# Substitutions in a minibinder against glutaredoxin

The target was glutaredoxin, a small redox protein that catalyses thiol–disulfide exchange.

Target sequence: MPAVRMYSTRICPYCMMAERLLNQKGVQVEKILIDHDREQMQKMIELTQRRTVPQIFIGEYHVGGYDDLVALEVAGKLDELLKAD

Starting minibinder, 94 residues: SKEEIRKRFKEVFDDIINAYENGEPSKKMEEFHSIIQAFNAYLGEKSKEKYERLEKLSKLPLEEEIYELAKEIREIALEEDVEEIDKKLKENFQ

Structure prediction before any mutation:
Amino acid sequence: MPAVRMYSTRICPYCMMAERLLNQKGVQVEKILIDHDREQMQKMIELTQRRTVPQIFIGEYHVGGYDDLVALEVAGKLDELLKAD
Amino acid sequence: SKEEIRKRFKEVFDDIINAYENGEPSKKMEEFHSIIQAFNAYLGEKSKEKYERLEKLSKLPLEEEIYELAKEIREIALEEDVEEIDKKLKENFQ
Repeated sequence: MPAVRMYSTRICPYCMMAERLLNQKGVQVEKILIDHDREQMQKMIELTQRRTVPQIFIGEYHVGGYDDLVALEVAGKLDELLKAD
Repeated sequence: SKEEIRKRFKEVFDDIINAYENGEPSKKMEEFHSIIQAFNAYLGEKSKEKYERLEKLSKLPLEEEIYELAKEIREIALEEDVEEIDKKLKENFQ
């Protein structure tokens, strides 16, 4: 299964909701905390062109934020991405 | 003004709180999320103690965490420079 990583802060309602959705799929999310971590915040901005959390990656694929994750689930594509080699 | 900003923030926090207490969907979750990001950035710079107070809520179940977070941050907004927080919100999180 691909690694699932999420840029997050310790206090983030949409991050909590995204993690819940992924946990319901049986996936552990590796959270990358950007609180007080300028280097990780800059890396997130460079990779995504966005300043907001969450930012979710399934393997190398950048999903986006919570709304993007929900869109994949509604389209029926999230399970396929999570099972990809 | 600070009073107008506090009133606007309070309306968002109260929506989250009332929705939970009444078993109803929140209407202002997007606004709440943006405001939380601004508070997070602000408190990380200005008050480790208040930031840690919020962080302790992360051990609660999701719906309870959101509810308790809204109540706690409503109290913090009374004590902090909401003009600086609103500036961060407008510049980075809207």

The site on the target combined helical residues (Pro13, Tyr14, Met16, Met17, Arg20 and Asp67) with loops spanning Thr9 to Cys12, Asp35 to His36 and Arg51 to Pro54. The binder faced it with helices 2, 3 and 4. All structures and binding effects described here were predicted by computation rather than measured in a laboratory.

Each variant was made from, and compared with, the reference, meaning the best design at that point. The starting design was the first reference.

1. I36V, in binder helix 2, left predicted affinity about the same. Isoleucine lay against target Ile11 and Pro13, and valine reached both despite being one carbon smaller. Either branched hydrophobic side chain appeared to suit this nonpolar patch, and the reference kept Ile36.

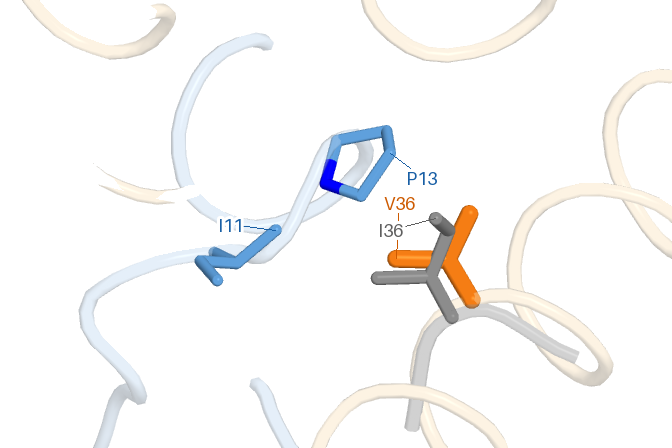
I36V beside target Ile11 and Pro13, with the old side chain in gray, the new one in orange and target residues in blue. Each close-up shows one of several predicted models, with close polar atoms joined by dashes; the description keeps to bonds found in a majority of the models.

2. Q37V, also in helix 2, gave a predicted loss and was dropped. Binder Gln37 had hydrogen-bonded to the backbone of target Val53, which a valine side chain cannot do. That was a plausible cause, although the variant could not be placed reliably on the target.

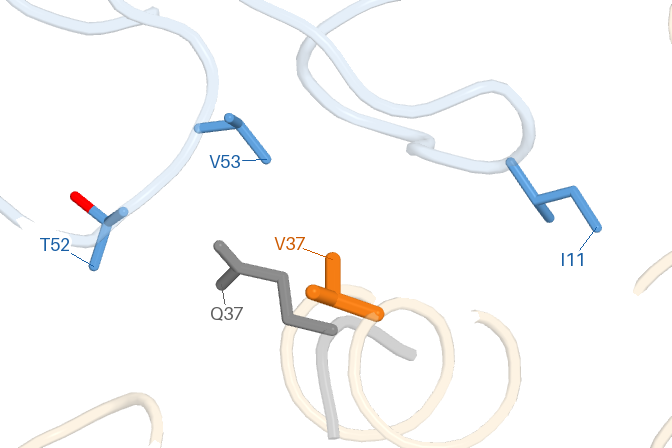
Q37V with target Ile11, Thr52 and Val53.

3. With H33Y in helix 2, predicted affinity decreased sharply. Binder His33 had rested against target Cys12 and Tyr14 while hydrogen-bonding to the Val53 backbone. The variant's binding geometry was uncertain, but the longer tyrosine probably could not reproduce that fit. His33 stayed.

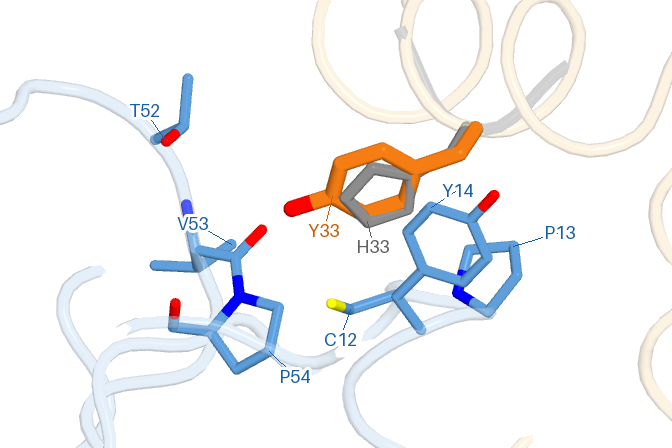
H33Y laid onto the reference pose, with target Cys12, Pro13, Tyr14, Thr52, Val53 and Pro54.

4. Q37N produced a large predicted loss and was set aside. No dependable model of the complex emerged. Asparagine retains glutamine's amide on a shorter chain, which suggested that the bond to the target Val53 backbone needed reach as well as polarity.

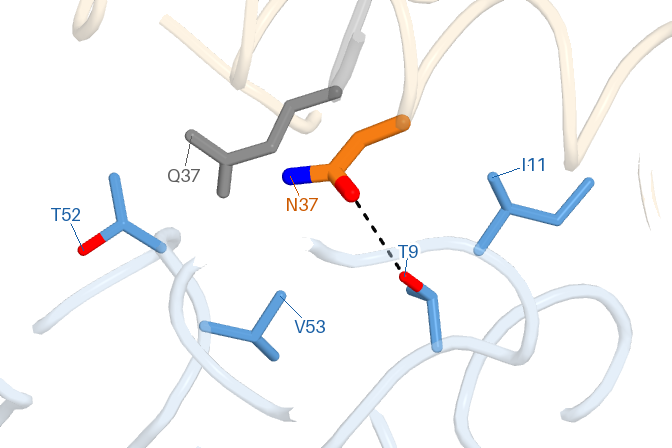
Q37N with target Thr9, Ile11, Thr52 and Val53.

5. The predicted effect of H33W was strongly negative, and the reference stood. Tryptophan can donate a hydrogen bond, as histidine can, but its double ring may have been too bulky for the space by target Cys12, Tyr14 and Val53. Its own contacts could not be established.

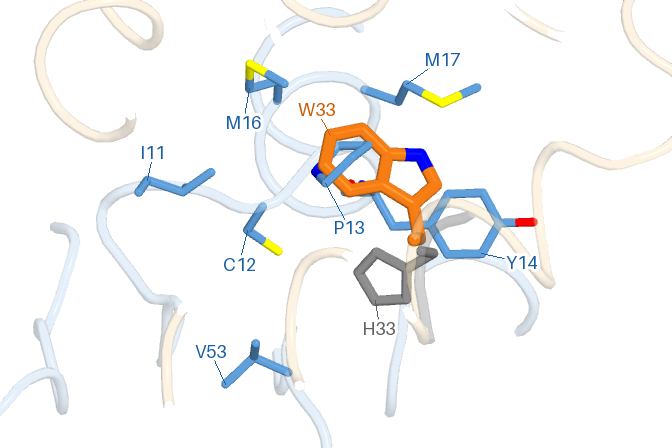
H33W laid onto the reference pose, with target residues including Cys12, Pro13, Tyr14 and Val53.

6. Q37W greatly decreased predicted affinity and was not kept. It replaced the amide that bonded to the target Val53 backbone with a large ring, and left the binder's placement uncertain. With valine and asparagine also disfavored, the position seemed to need glutamine's combination of length and hydrogen bonding.

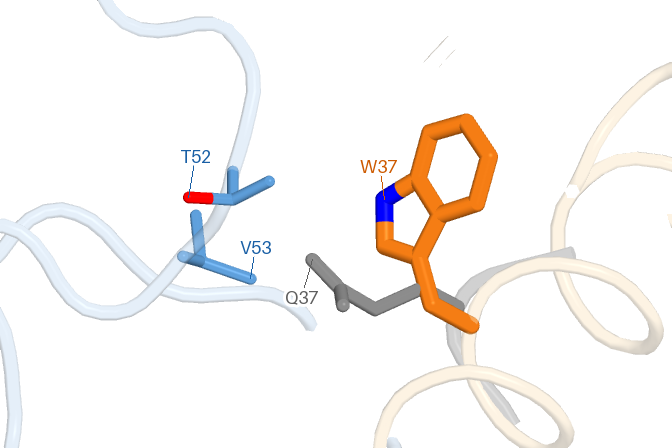
Q37W with target Thr52 and Val53.

7. N92E, in helix 5, was neutral in predicted effect. Binder Asn92 only grazed target Arg51 and Thr52, and glutamate made no consistent contact despite the nearby positive charge. There was apparently little to lose here, and Asn92 remained.

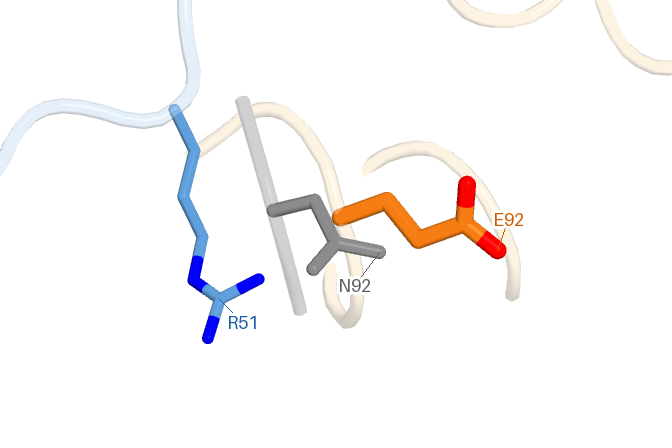
N92E with target Arg51.

8. E30K, in helix 2, brought a large predicted gain and became the reference. Binder Glu30 had only brushed target Tyr14, whereas Lys30 formed a salt bridge with target Asp67 and hydrogen-bonded to Tyr14 through its own backbone. Reversing the charge probably turned repulsion from Asp67 into attraction, outweighing looser packing between binder Ile36 and target Pro13.

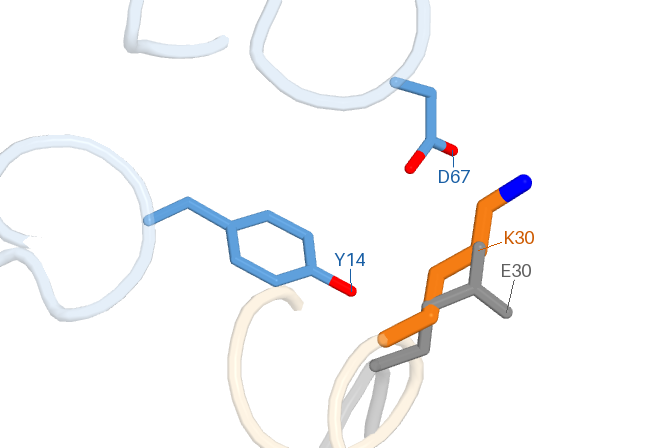
E30K with target Tyr14 and Asp67.

9. I36V, now alongside Lys30, made no appreciable difference to predicted affinity and was not adopted. Valine sat more closely against target Ile11 and Pro13 than isoleucine had. Binder Phe32 gained packing with Pro13 and binder His33 a hydrogen bond to the target Tyr14 backbone, while binder Glu55 lost packing with Ile11. These shifts brought no evident net benefit.

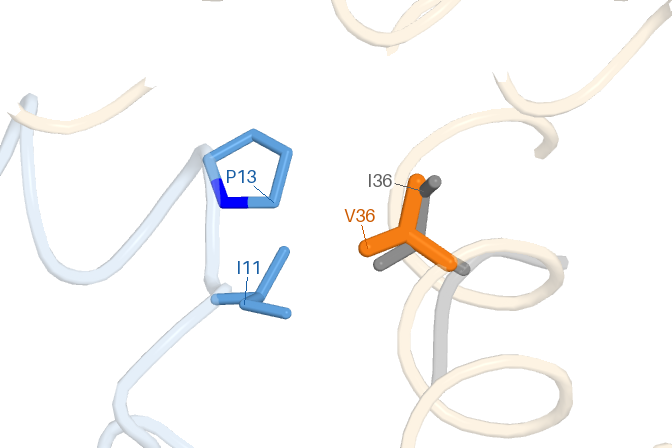
I36V with target Ile11 and Pro13.

10. Y51T, in helix 3, left predicted affinity essentially unchanged. Binder Tyr51 had contacted target Ile11 and hydrogen-bonded to target Asp35, while threonine only skimmed Ile11. The salt bridge from binder Glu55 to target Arg10 also disappeared, as did some packing by binder Gln37 and Asn40. New contacts from binder Met29, Phe32 and His33 may have compensated. The reference retained Tyr51.

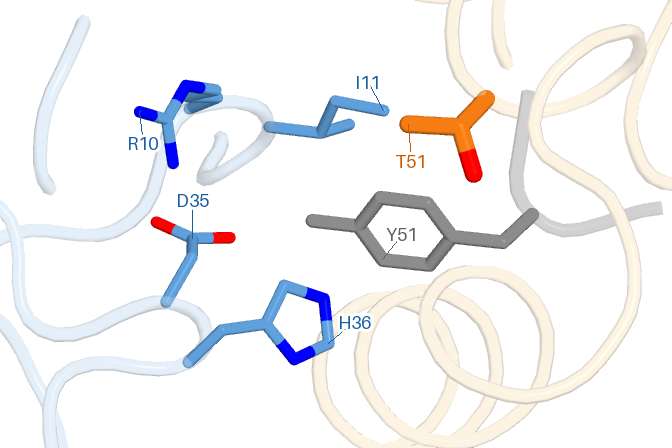
Y51T with target Arg10, Ile11, Asp35 and His36.

11. F32E, in helix 2, had a strongly negative predicted effect and was rejected. Binder Phe32 had made only marginal contact with target Pro13, and the variant had no reliable placement, so contacts did not explain the size of the loss. The ring may have supported the binder's own fold, or a charge may have been costly in nonpolar surroundings.

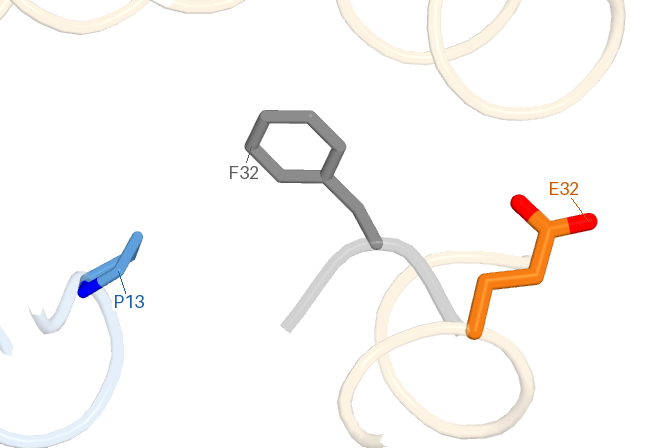
F32E laid onto the reference pose, with target Pro13.

12. N92D gave neither a predicted gain nor a loss, so Asn92 stayed. Both side chains lay against target Arg51, and aspartate formed no salt bridge with it. As with glutamate, a negative charge near the binder's end seemed to add nothing.

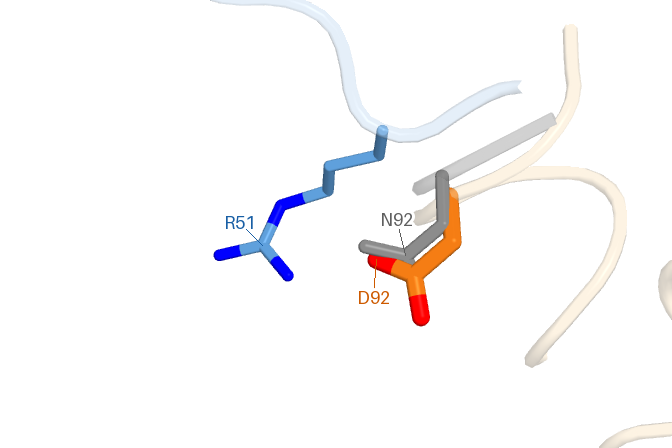
N92D with target Arg51.

13. With G44I in helix 2, predicted affinity increased, and the substitution joined E30K in the reference. Binder Gly44 had scarcely reached target His36, while isoleucine settled against both Asp35 and His36, probably filling space that glycine left empty. Binder Phe32 and Leu54 also gained packing with target Pro13 and Ile11, respectively, and binder His33 bonded to the target Tyr14 backbone.

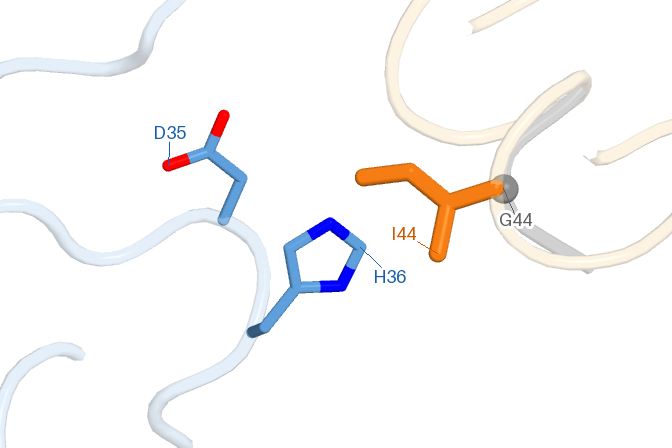
G44I with target Asp35 and His36.

14. I36V, with Lys30 and Ile44 in place, again had a neutral predicted effect. Both side chains met target Ile11 and Pro13. Added packing of binder Met29 with target Met17, and of binder Tyr51 with target His36, apparently mattered little. Ile36 was retained.

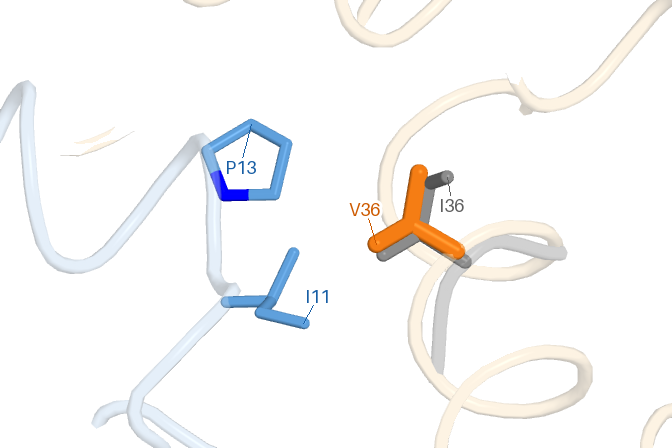
I36V next to target Ile11 and Pro13.

15. E65Y, in helix 4, yielded a predicted gain and was carried into the reference. Binder Glu65 had leaned on target Met16. Tyrosine kept that contact, added target Pro13 and hydrogen-bonded to the target Cys12 backbone. A ring with a polar tip probably suited this largely nonpolar surface better than a carboxylate. Binder Met29 took over from Phe32 against Pro13, and binder Asn40 lost a hydrogen bond to the target Ile11 backbone.

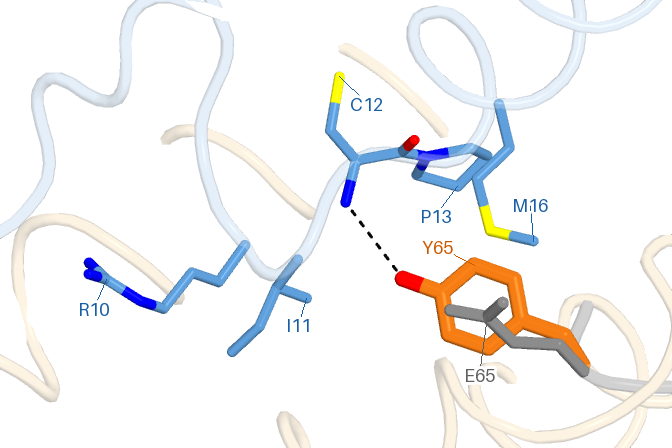
E65Y with target Arg10, Ile11, Cys12, Pro13 and Met16.

16. N40Y, in helix 2, caused a large predicted loss and was discarded. Binder Asn40 had only light contact with target Thr9, Ile11 and Asp35, whereas tyrosine pressed against them and hydrogen-bonded to Asp35. The backbone bond from binder Lys30 to target Tyr14 was lost, so the ring may have displaced helix 2, but contacts alone did not explain so large an effect.

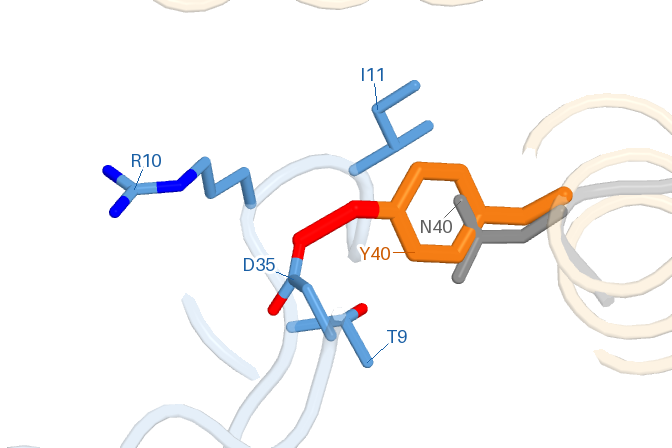
N40Y with target Thr9, Arg10, Ile11 and Asp35.

The best design overall combined E30K, G44I and E65Y. It showed a large predicted gain over the start, and its interface was modelled with confidence.

Final sequence: SKEEIRKRFKEVFDDIINAYENGEPSKKMKEFHSIIQAFNAYLIEKSKEKYERLEKLSKLPLEEYIYELAKEIREIALEEDVEEIDKKLKENFQ

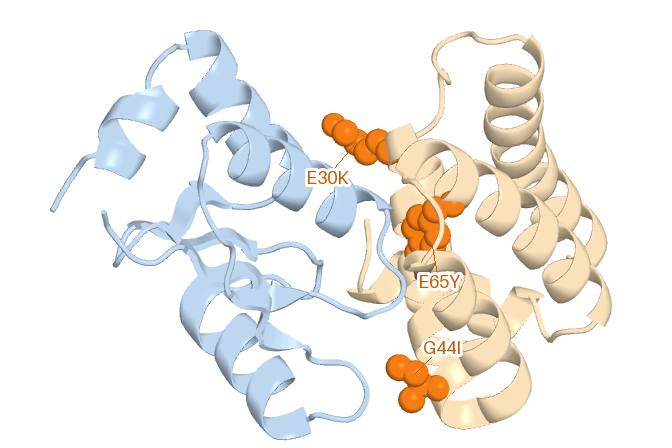
The whole final complex, with the target in pale blue, the binder in pale orange and side chains that differ from the start as orange spheres.

Against this target, the predictions favored a binder with His33 and Gln37 hydrogen-bonded to the target Val53 backbone. They also favored a positive side chain at binder position 30 facing target Asp67, a hydrophobic one at 44 against target Asp35 and His36, and tyrosine at 65 beside target Cys12, Pro13 and Met16. Binder positions 36, 51 and 92 tolerated the substitutions tried. The predictions argued against larger rings at 33, shorter or bulkier side chains at 37, an acid in place of Phe32, and tyrosine at 40, even though it added contacts.